User: Here is a nanobody designed against an endonuclease domain-containing protein from Actinomycetes, possibly just one domain of it.

Target: MGRVDMLVGSRLVIEVDSVAHHTDASAYSNDRRRDLELVSRGYLVVRITWHQVMYDWERVEQHILEIVGAGDHLGRVRAA

Starting nanobody: QVQLVESGGGLVQAGGSLRLSCAASGYTSSIYIMGWFRQAPGKEREGVAAMTTADGDTLYADSVKGRFTISRDKGKNTVYLQMDSLKPEDTATYYCAALTSTPIGGRLMHWGQGTQVTVSS

This is the structural model for those sequences.
Amino acid sequence: MGRVDMLVGSRLVIEVDSVAHHTDASAYSNDRRRDLELVSRGYLVVRITWHQVMYDWERVEQHILEIVGAGDHLGRVRAA
Amino acid sequence: QVQLVESGGGLVQAGGSLRLSCAASGYTSSIYIMGWFRQAPGKEREGVAAMTTADGDTLYADSVKGRFTISRDKGKNTVYLQMDSLKPEDTATYYCAALTSTPIGGRLMHWGQGTQVTVSS
């Protein structure tokens, strides 16, 4: 199973985990390394689970749309 | 706009099969996930199956694993839900959904109108 990465606007990365209970230590470490790189380049990183997509999307969407409504999904990002 | 049209619902006896289809049209280039949700009367809507558009990775609710299969055609704008070994508990309105990477009409998740599946005992 993979992880879905969506770019909303120019800087908001939504990461959707393919498994709600991701326990592989190597995958966990790689995800943390990637998140740090993204944030260091100016991305906002929001991580949600497949459980949230499947059972709780209305609340998740409300928060994402608040970020978008504030314009925080826009802006410059840098090569690190 | 993104439009989703479901078809294939109906009445079936327990143990039977149905195949649902969902055709996406309009601004489909930003769709990242397509899937199926269902809602029985008096219950909250729940996810059934989902598929990523790029890699074709799938996820299923535990209650349908081994019985339901999500798939897509090569055009990537139509997904299917093959439902086998149906149980009365599967009775619900089934909705197609698409998750877009940009707000369209102020939404990231887009829904079809639903198709009824009724499983008689």
């Amino acid at each position: 199973m993979g992880r879905v990465d969506m770019l909303v606007g120019s800087r908001l990365v939504i990461e959707v985990d393919s498994v709600a209970h991701h326990t592989d230590a190597s995958a966990y470490s790689n995800d943390r390394r990637r998140d740090l790189e993204l944030v260091s380049r100016g991305y906002l990183v929001v991580r949600i689970t497949w459980h949230q997509v499947m059972y709780d999307w209305e609340r998740v969407e409300q928060h994402i749309l608040e970020i978008v409504g504030a314009g925080d999904h826009l802006g410059r990002v840098r090569a690190a | 706009q993104v439009q989703l049209v479901e078809s294939g619902g109906g009445l079936v006896q327990a143990g039977g099969s149905l195949r649902l289809s969902c055709a996406a049209s309009g601004y489909t280039s930003s769709i990242y996930i397509m899937g199926w949700f269902r809602q029985a009367p008096g219950k909250e809507r729940e996810g059934v199956a989902a598929m990523t558009t790029a890699d074709g990775d799938t996820l299923y609710a535990d209650s349908v694993k081994g019985r339901f299969t999500i798939s897509r055609d090569k055009g990537k704008n139509t997904v299917y839900l093959q439902m086998d070994s149906l149980k009365p508990e599967d009775t619900a309105t089934y909705y197609c959904a698409a998750l877009t990477s940009t707000p369209i009409g102020g939404r990231l998740m887009h829904w079809g109108q639903g198709t009824q599946v009724t499983v008689s005992s």

How does it sit?

Expert: Numbering runs sequentially along each chain, not by an antibody scheme. CDR3 lies against the target's Met6 and a helical face bearing Trp57, Glu61, Ile64, Leu65 and Val68. CDR1 meets target Val4 through Met6, while CDR2 reaches Met1, Val4 and Trp50. The framework also participates, contacting target Met54, Tyr55 and Glu58. All structures and binding effects here are computed from modelled interfaces, not measured.

User: The binder's Tyr32, in CDR1, rests against target Val4, Asp5 and Met6. Is binding preserved, improved or reduced following Y32W?

Expert: Preserved, by prediction. Tryptophan trades Val4 for target Ile14 and Val16, while the binder's Arg107 loses its salt bridge to target Glu61. The changes may offset each other, and the parent sequence stays.

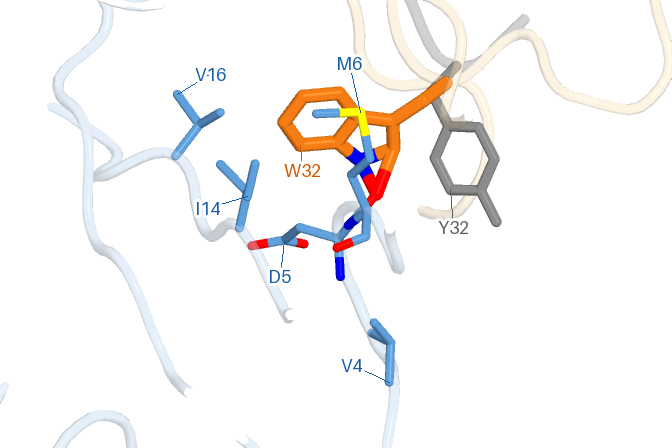
Y32W near target Val4, Asp5, Met6, Ile14 and Val16, with the old side chain gray, the new one orange and target residues blue. Throughout, dashed lines are the polar contacts of just the one model drawn; the text follows the consensus of the predictions, so the two can differ.

User: Ser29, also in CDR1, makes no steady target contact. True or false: S29D would boost affinity.

Expert: False; predicted affinity stays level. Aspartate finds no partner either. The pose shifts, exchanging some contacts elsewhere without net benefit.

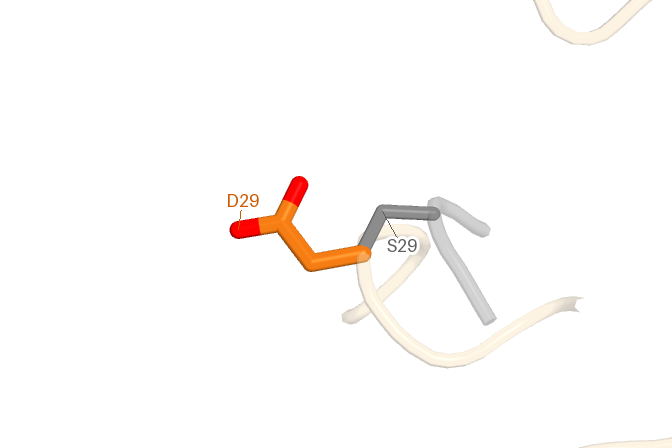
S29D, with no target residue close enough to draw.

User: In the binder, CDR2's Thr52 touches target Val4. In CDR3, Leu99 contacts target Met6 and Trp57, while Leu108 meets Trp57 and Ile64 and hydrogen-bonds through its backbone to Glu61. With T52A/L99Y/L108K, does the binder hold on any differently?

Expert: Yes, its predicted hold is far weaker, with no reliable placement on the target. Putting lysine's charge against a hydrophobic surface is a plausible cause, but the mutations aren't separated here.

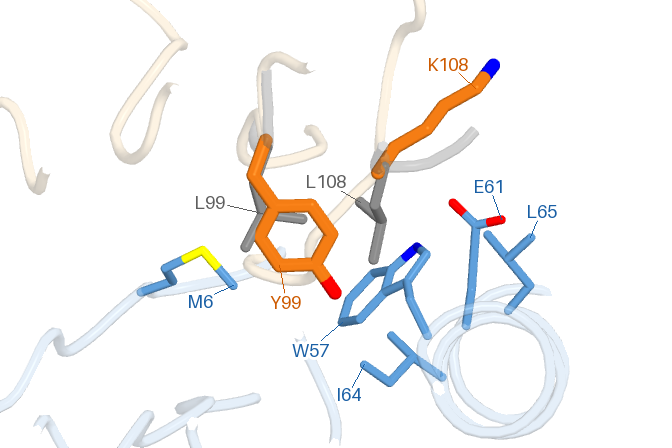
L99Y and L108K overlaid on the earlier pose, near target Met6, Trp57, Glu61, Ile64 and Leu65.

User: Suppose someone swaps in L108H alone, replacing that leucine against target Trp57 and Ile64. Would that be an upgrade?

Expert: No, a large predicted downgrade, again without a trustworthy pose. Histidine is flat and more polar, and probably cannot fill this greasy site as leucine does.

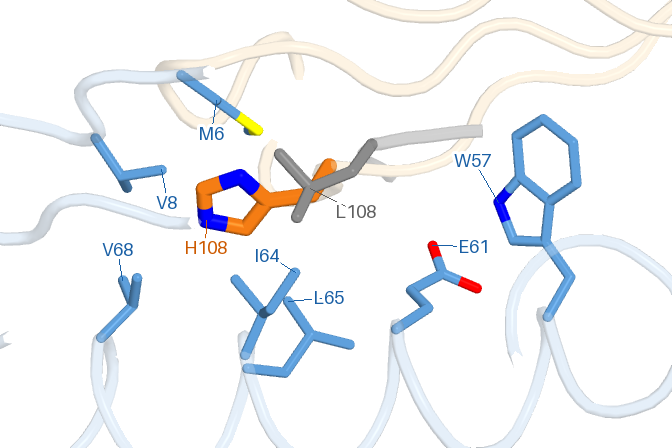
L108H among target residues including Trp57, Glu61 and Ile64.

User: Back to the binder's Tyr32, against target Val4, Asp5 and Met6. If we make Y32N, do we lose affinity?

Expert: No, predicted affinity is kept. Asparagine retains only the Met6 contact, which suggests that the tyrosine ring contributes little in this design.

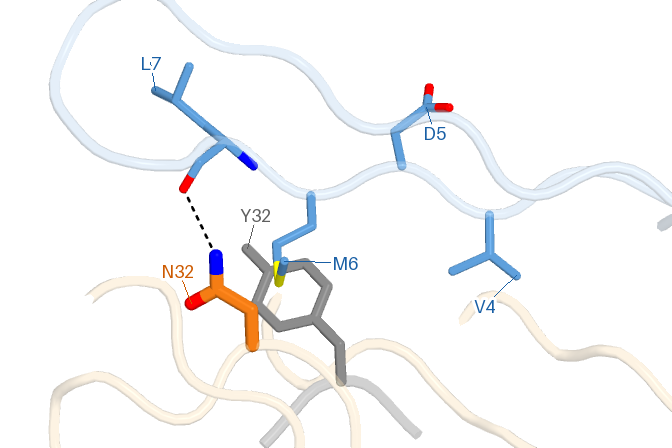
Y32N beside target Val4, Asp5, Met6 and Leu7.

User: The binder's Thr53, in CDR2, has no lasting contact with the target. Does T53V preserve, improve or reduce binding?

Expert: Predicted binding is preserved. Valine has a similar shape and likewise stays clear of the target. A few contacts rearrange elsewhere, and the starting design remains the parent sequence.

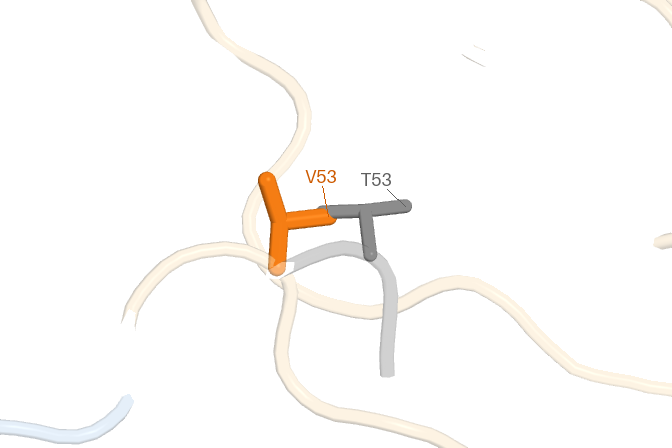
T53V, with no target residue near enough to show.

User: Met109, in CDR3, leans on target Trp57, and its backbone hydrogen-bonds to Glu61. True or false: M109R would raise affinity.

Expert: True, predicted affinity goes up. Arginine keeps both interactions and forms a salt bridge with target Glu58, which the binder's Arg45 gives up. Its long stem can lie against the tryptophan while its charged tip reaches the acidic helix, a likely reason for the gain. M109R joins the parent sequence.

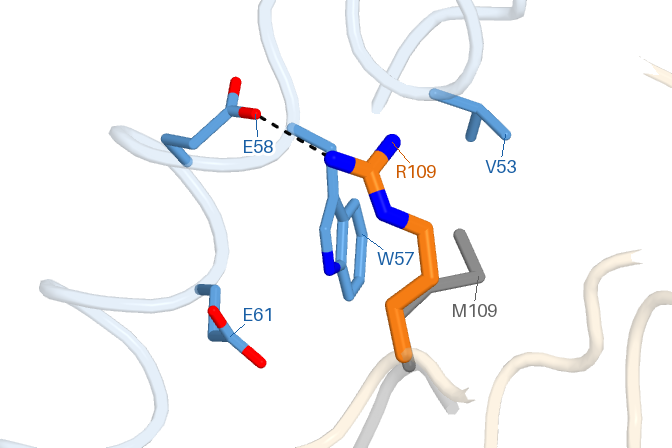
M109R beside target Val53, Trp57, Glu58 and Glu61.

User: Gly106, in CDR3, only grazes target Leu65. Does G106L change the binder's hold?

Expert: Yes, it is predicted to lose hold badly, and no dependable pose emerges. A branched hydrophobic side chain might disturb how the loop settles, though there are no contacts to confirm that.

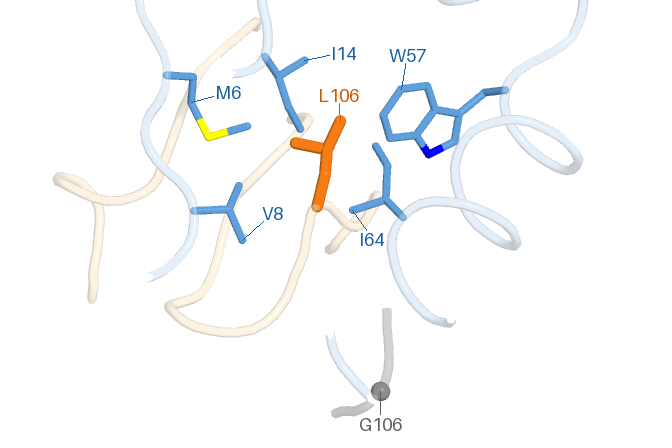
G106L superimposed on the earlier pose, with target Met6, Val8, Ile14, Trp57 and Ile64.

User: The binder's Tyr32 now contacts target Met6, its CDR2 Asp57 skims Asp17, Ser18, Val19 and Trp50, and its CDR3 Arg107 forms a salt bridge with Glu61. Would Y32I/D57N/R107L be an upgrade?

Expert: No, a steep downgrade in the prediction, which leaves the binder's position uncertain. Leucine cannot pair with Glu61, but that bridge also disappears with Y32W at no net cost, so its loss may not be the whole explanation.

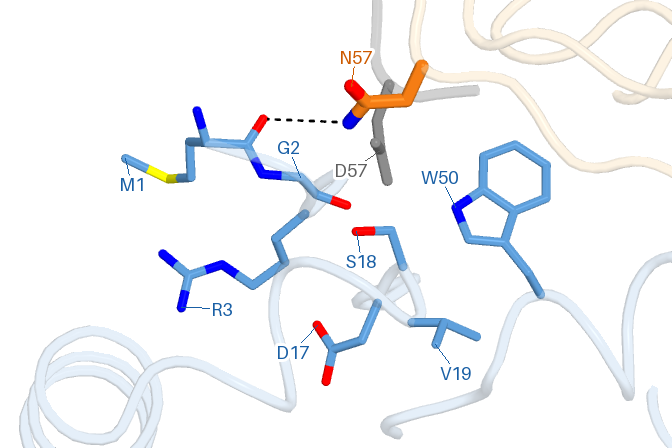
D57N near target residues including Asp17, Ser18, Val19 and Trp50.

User: The binder's Ala54, in CDR2, has no steady contact, Leu99 touches target Trp57, and Arg107 pairs with Glu61. Do we lose affinity with A54L/L99R/R107H?

Expert: Yes, predicted affinity falls sharply, with no convincing arrangement of the complex. This candidate puts a charge at a hydrophobic contact and removes one facing Glu61. Either could hurt, as could the added bulk at position 54.

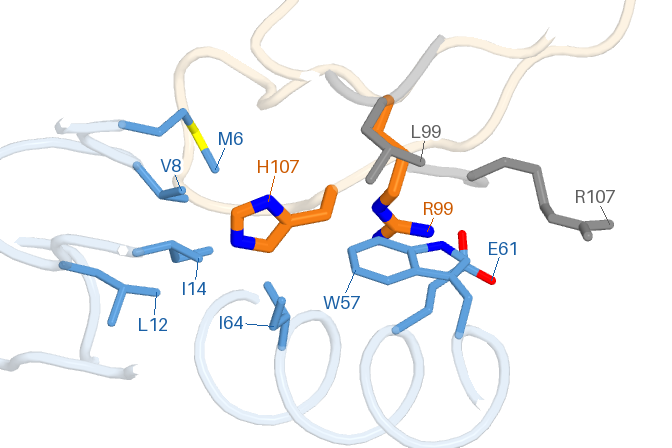
L99R and R107H laid over the earlier pose, near target residues including Met6, Trp57, Glu61 and Ile64.

User: The binder's Tyr32 touches target Met6. In CDR3, Thr100 has no regular contact and Pro103 meets target Leu65. Is binding preserved, improved or reduced following Y32W/T100S/P103I?

Expert: Improved, according to the prediction. Trp32 hydrogen-bonds to the backbone of target Val4 and spreads across Asp5, Met6, Ile14, Glu15 and Val16. Ser100 brushes Met6, and Ile103 keeps the Leu65 contact. The broad tryptophan contact looks useful, but Y32W alone is neutral in the starting design, so credit belongs to the combination. All three mutations are carried forward.

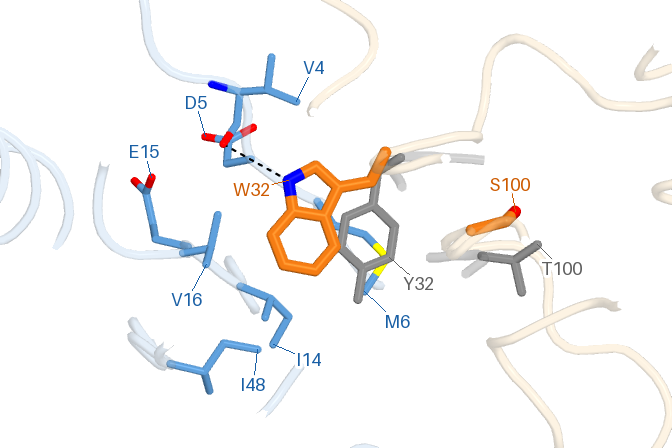
Y32W and T100S near target residues including Val4, Met6, Ile14, Glu15 and Val16.

User: The binder's Leu99 still sits against target Trp57. True or false: L99F would strengthen binding.

Expert: False; predicted affinity goes down. Phenylalanine keeps Trp57 and adds target Val53, but the binder's Trp32 loses its Val4 hydrogen bond and Glu15 contact. The larger ring may nudge the binder away from its best fit.

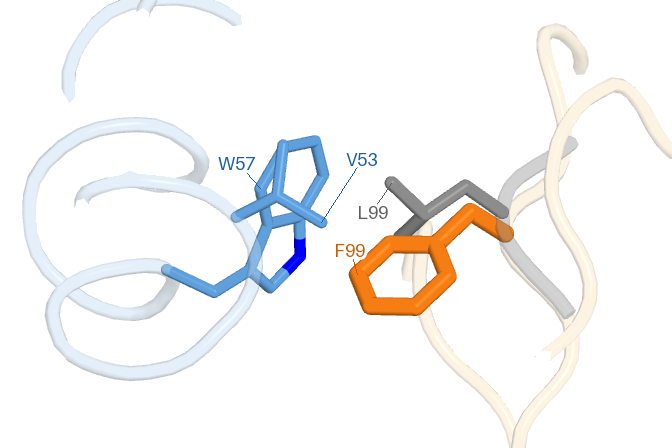
L99F against target Val53 and Trp57.

User: In CDR2, Ala50 contacts target Trp50 and Met54, and Met51 just reaches that tryptophan. CDR3's Ser100 brushes target Met6. Does A50S/M51V/S100N alter the hold?

Expert: Yes, the modelled hold is much weaker. The binder's Ser50 only skims its partners, Val51 loses touch, and Asn100 stays marginal. Trp32 again loses its hydrogen bond. A hydroxyl may suit the hydrophobic patch poorly, but no single mutation can be blamed.

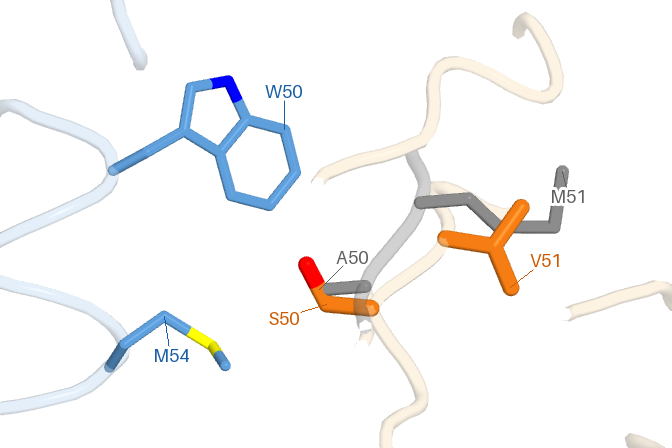
A50S and M51V near target Trp50 and Met54.

User: The binder's Gly106 lies at the fringe of target Glu61 and Leu65. Suppose someone swaps in G106N. Is that an upgrade?

Expert: No, more of a wash in the prediction. Asparagine makes the same light contacts, so glycine is not essential. Asparagine tolerates glycine-like backbone angles better than leucine does, which could explain the contrast with G106L. The parent sequence keeps glycine.

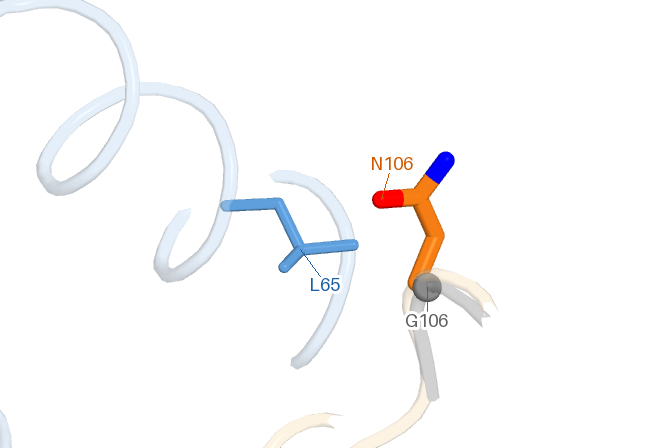
G106N beside target Leu65.

User: Leu59, in CDR2, rests on target Trp50. If we make L59G, do we lose affinity?

Expert: Yes, predicted affinity falls. Glycine makes only glancing contact with target Trp50 and Met54. Backbone hydrogen bonds appear nearby, but the binder's Trp32 loses its bond to Val4. Leucine's cover over the target tryptophan probably helps seat the whole binder.

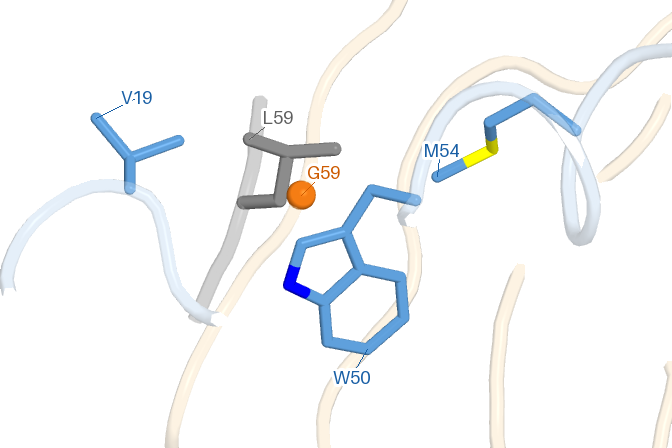
L59G near target Val19, Trp50 and Met54.

User: Ser101, in CDR3, presses against target Met6 and Val8. Does S101G preserve, improve or reduce binding?

Expert: It improves predicted binding. Glycine lightly touches target Met6, Leu7 and Val8, and the binder's Leu108 trades Met6 for Trp57. Removing a polar side chain beside this hydrophobic strand may let the loop settle better. S101G enters the parent sequence.

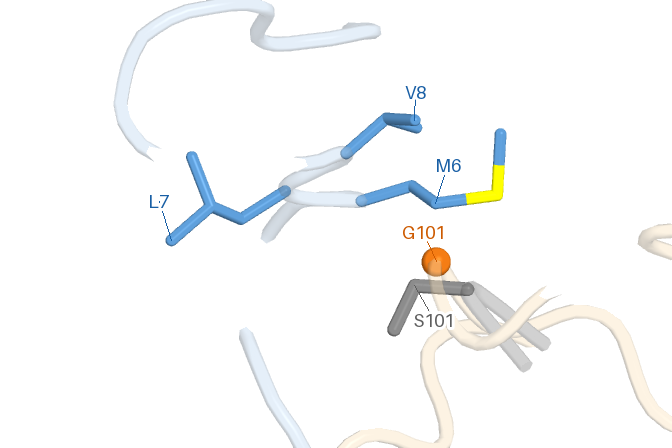
S101G alongside target Met6, Leu7 and Val8.

User: Take that Gly101, lying lightly along target Met6, Leu7 and Val8. True or false: G101D would boost affinity.

Expert: False; computed affinity drops. Aspartate only grazes Met6 and Leu7, and the binder's Ile103 loses contact with target Val68. As with serine, a polar side chain seems less suited to this spot than none at all.

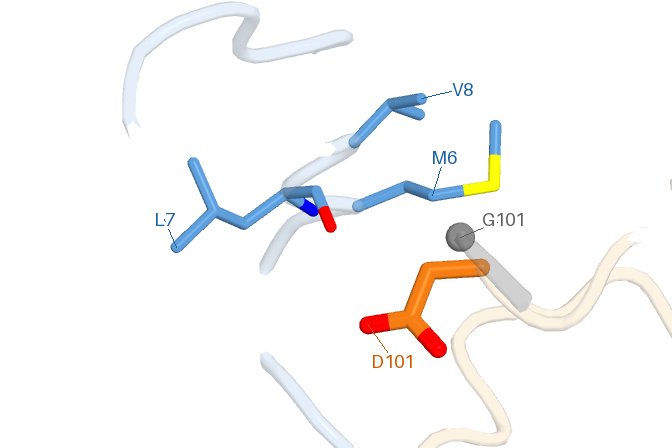
G101D next to target Met6, Leu7 and Val8.

User: Which design comes out best overall?

Expert: The one carrying Y32W/T100S/S101G/P103I/M109R. It is predicted to bind far better than the starting design, with a confidently modelled interface.

Final nanobody: QVQLVESGGGLVQAGGSLRLSCAASGYTSSIWIMGWFRQAPGKEREGVAAMTTADGDTLYADSVKGRFTISRDKGKNTVYLQMDSLKPEDTATYYCAALSGTIIGGRLRHWGQGTQVTVSS

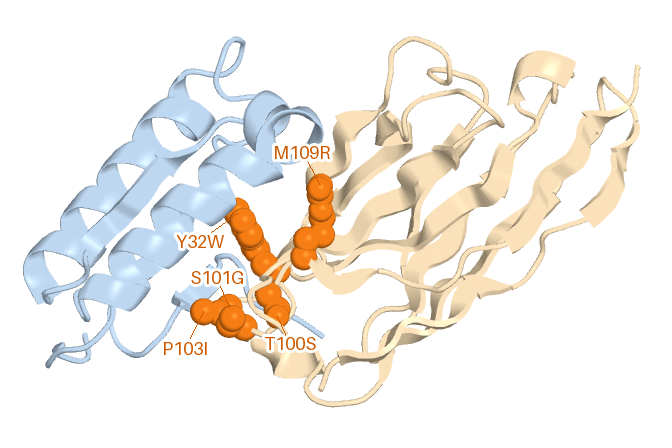
The final complex, with the target pale blue, the binder pale orange and side chains that differ from the start as orange spheres.

User: What does this target want from a binder?

Expert: The predictions favor a hydrophobic CDR3 core: Leu108 against target Trp57 and Ile64, and Leu99 against Trp57. Ile103 extends it to target Leu65 and Val68, although its own contribution is not isolated. Arginine suits position 109, lying on Trp57 near the acidic helix, though its Glu58 salt bridge is not evident in the final model. Arg107 pairs with target Glu61, and both candidates replacing it fare badly, albeit with other mutations present.

Outside CDR3, the predictions favor nonpolar cover for target Trp50, notably from Leu59, alongside the binder's Ile33 and Ala50. Trp32 spans the target's strands and bonds to the Val4 backbone, but shows a benefit only in combination. Position 101 does best as glycine, and position 106 accepts glycine or asparagine.

The changes to avoid, by prediction, are histidine at 108, a bulkier ring at 99, leucine at 106, aspartate at 101 and stripping the side chain from 59.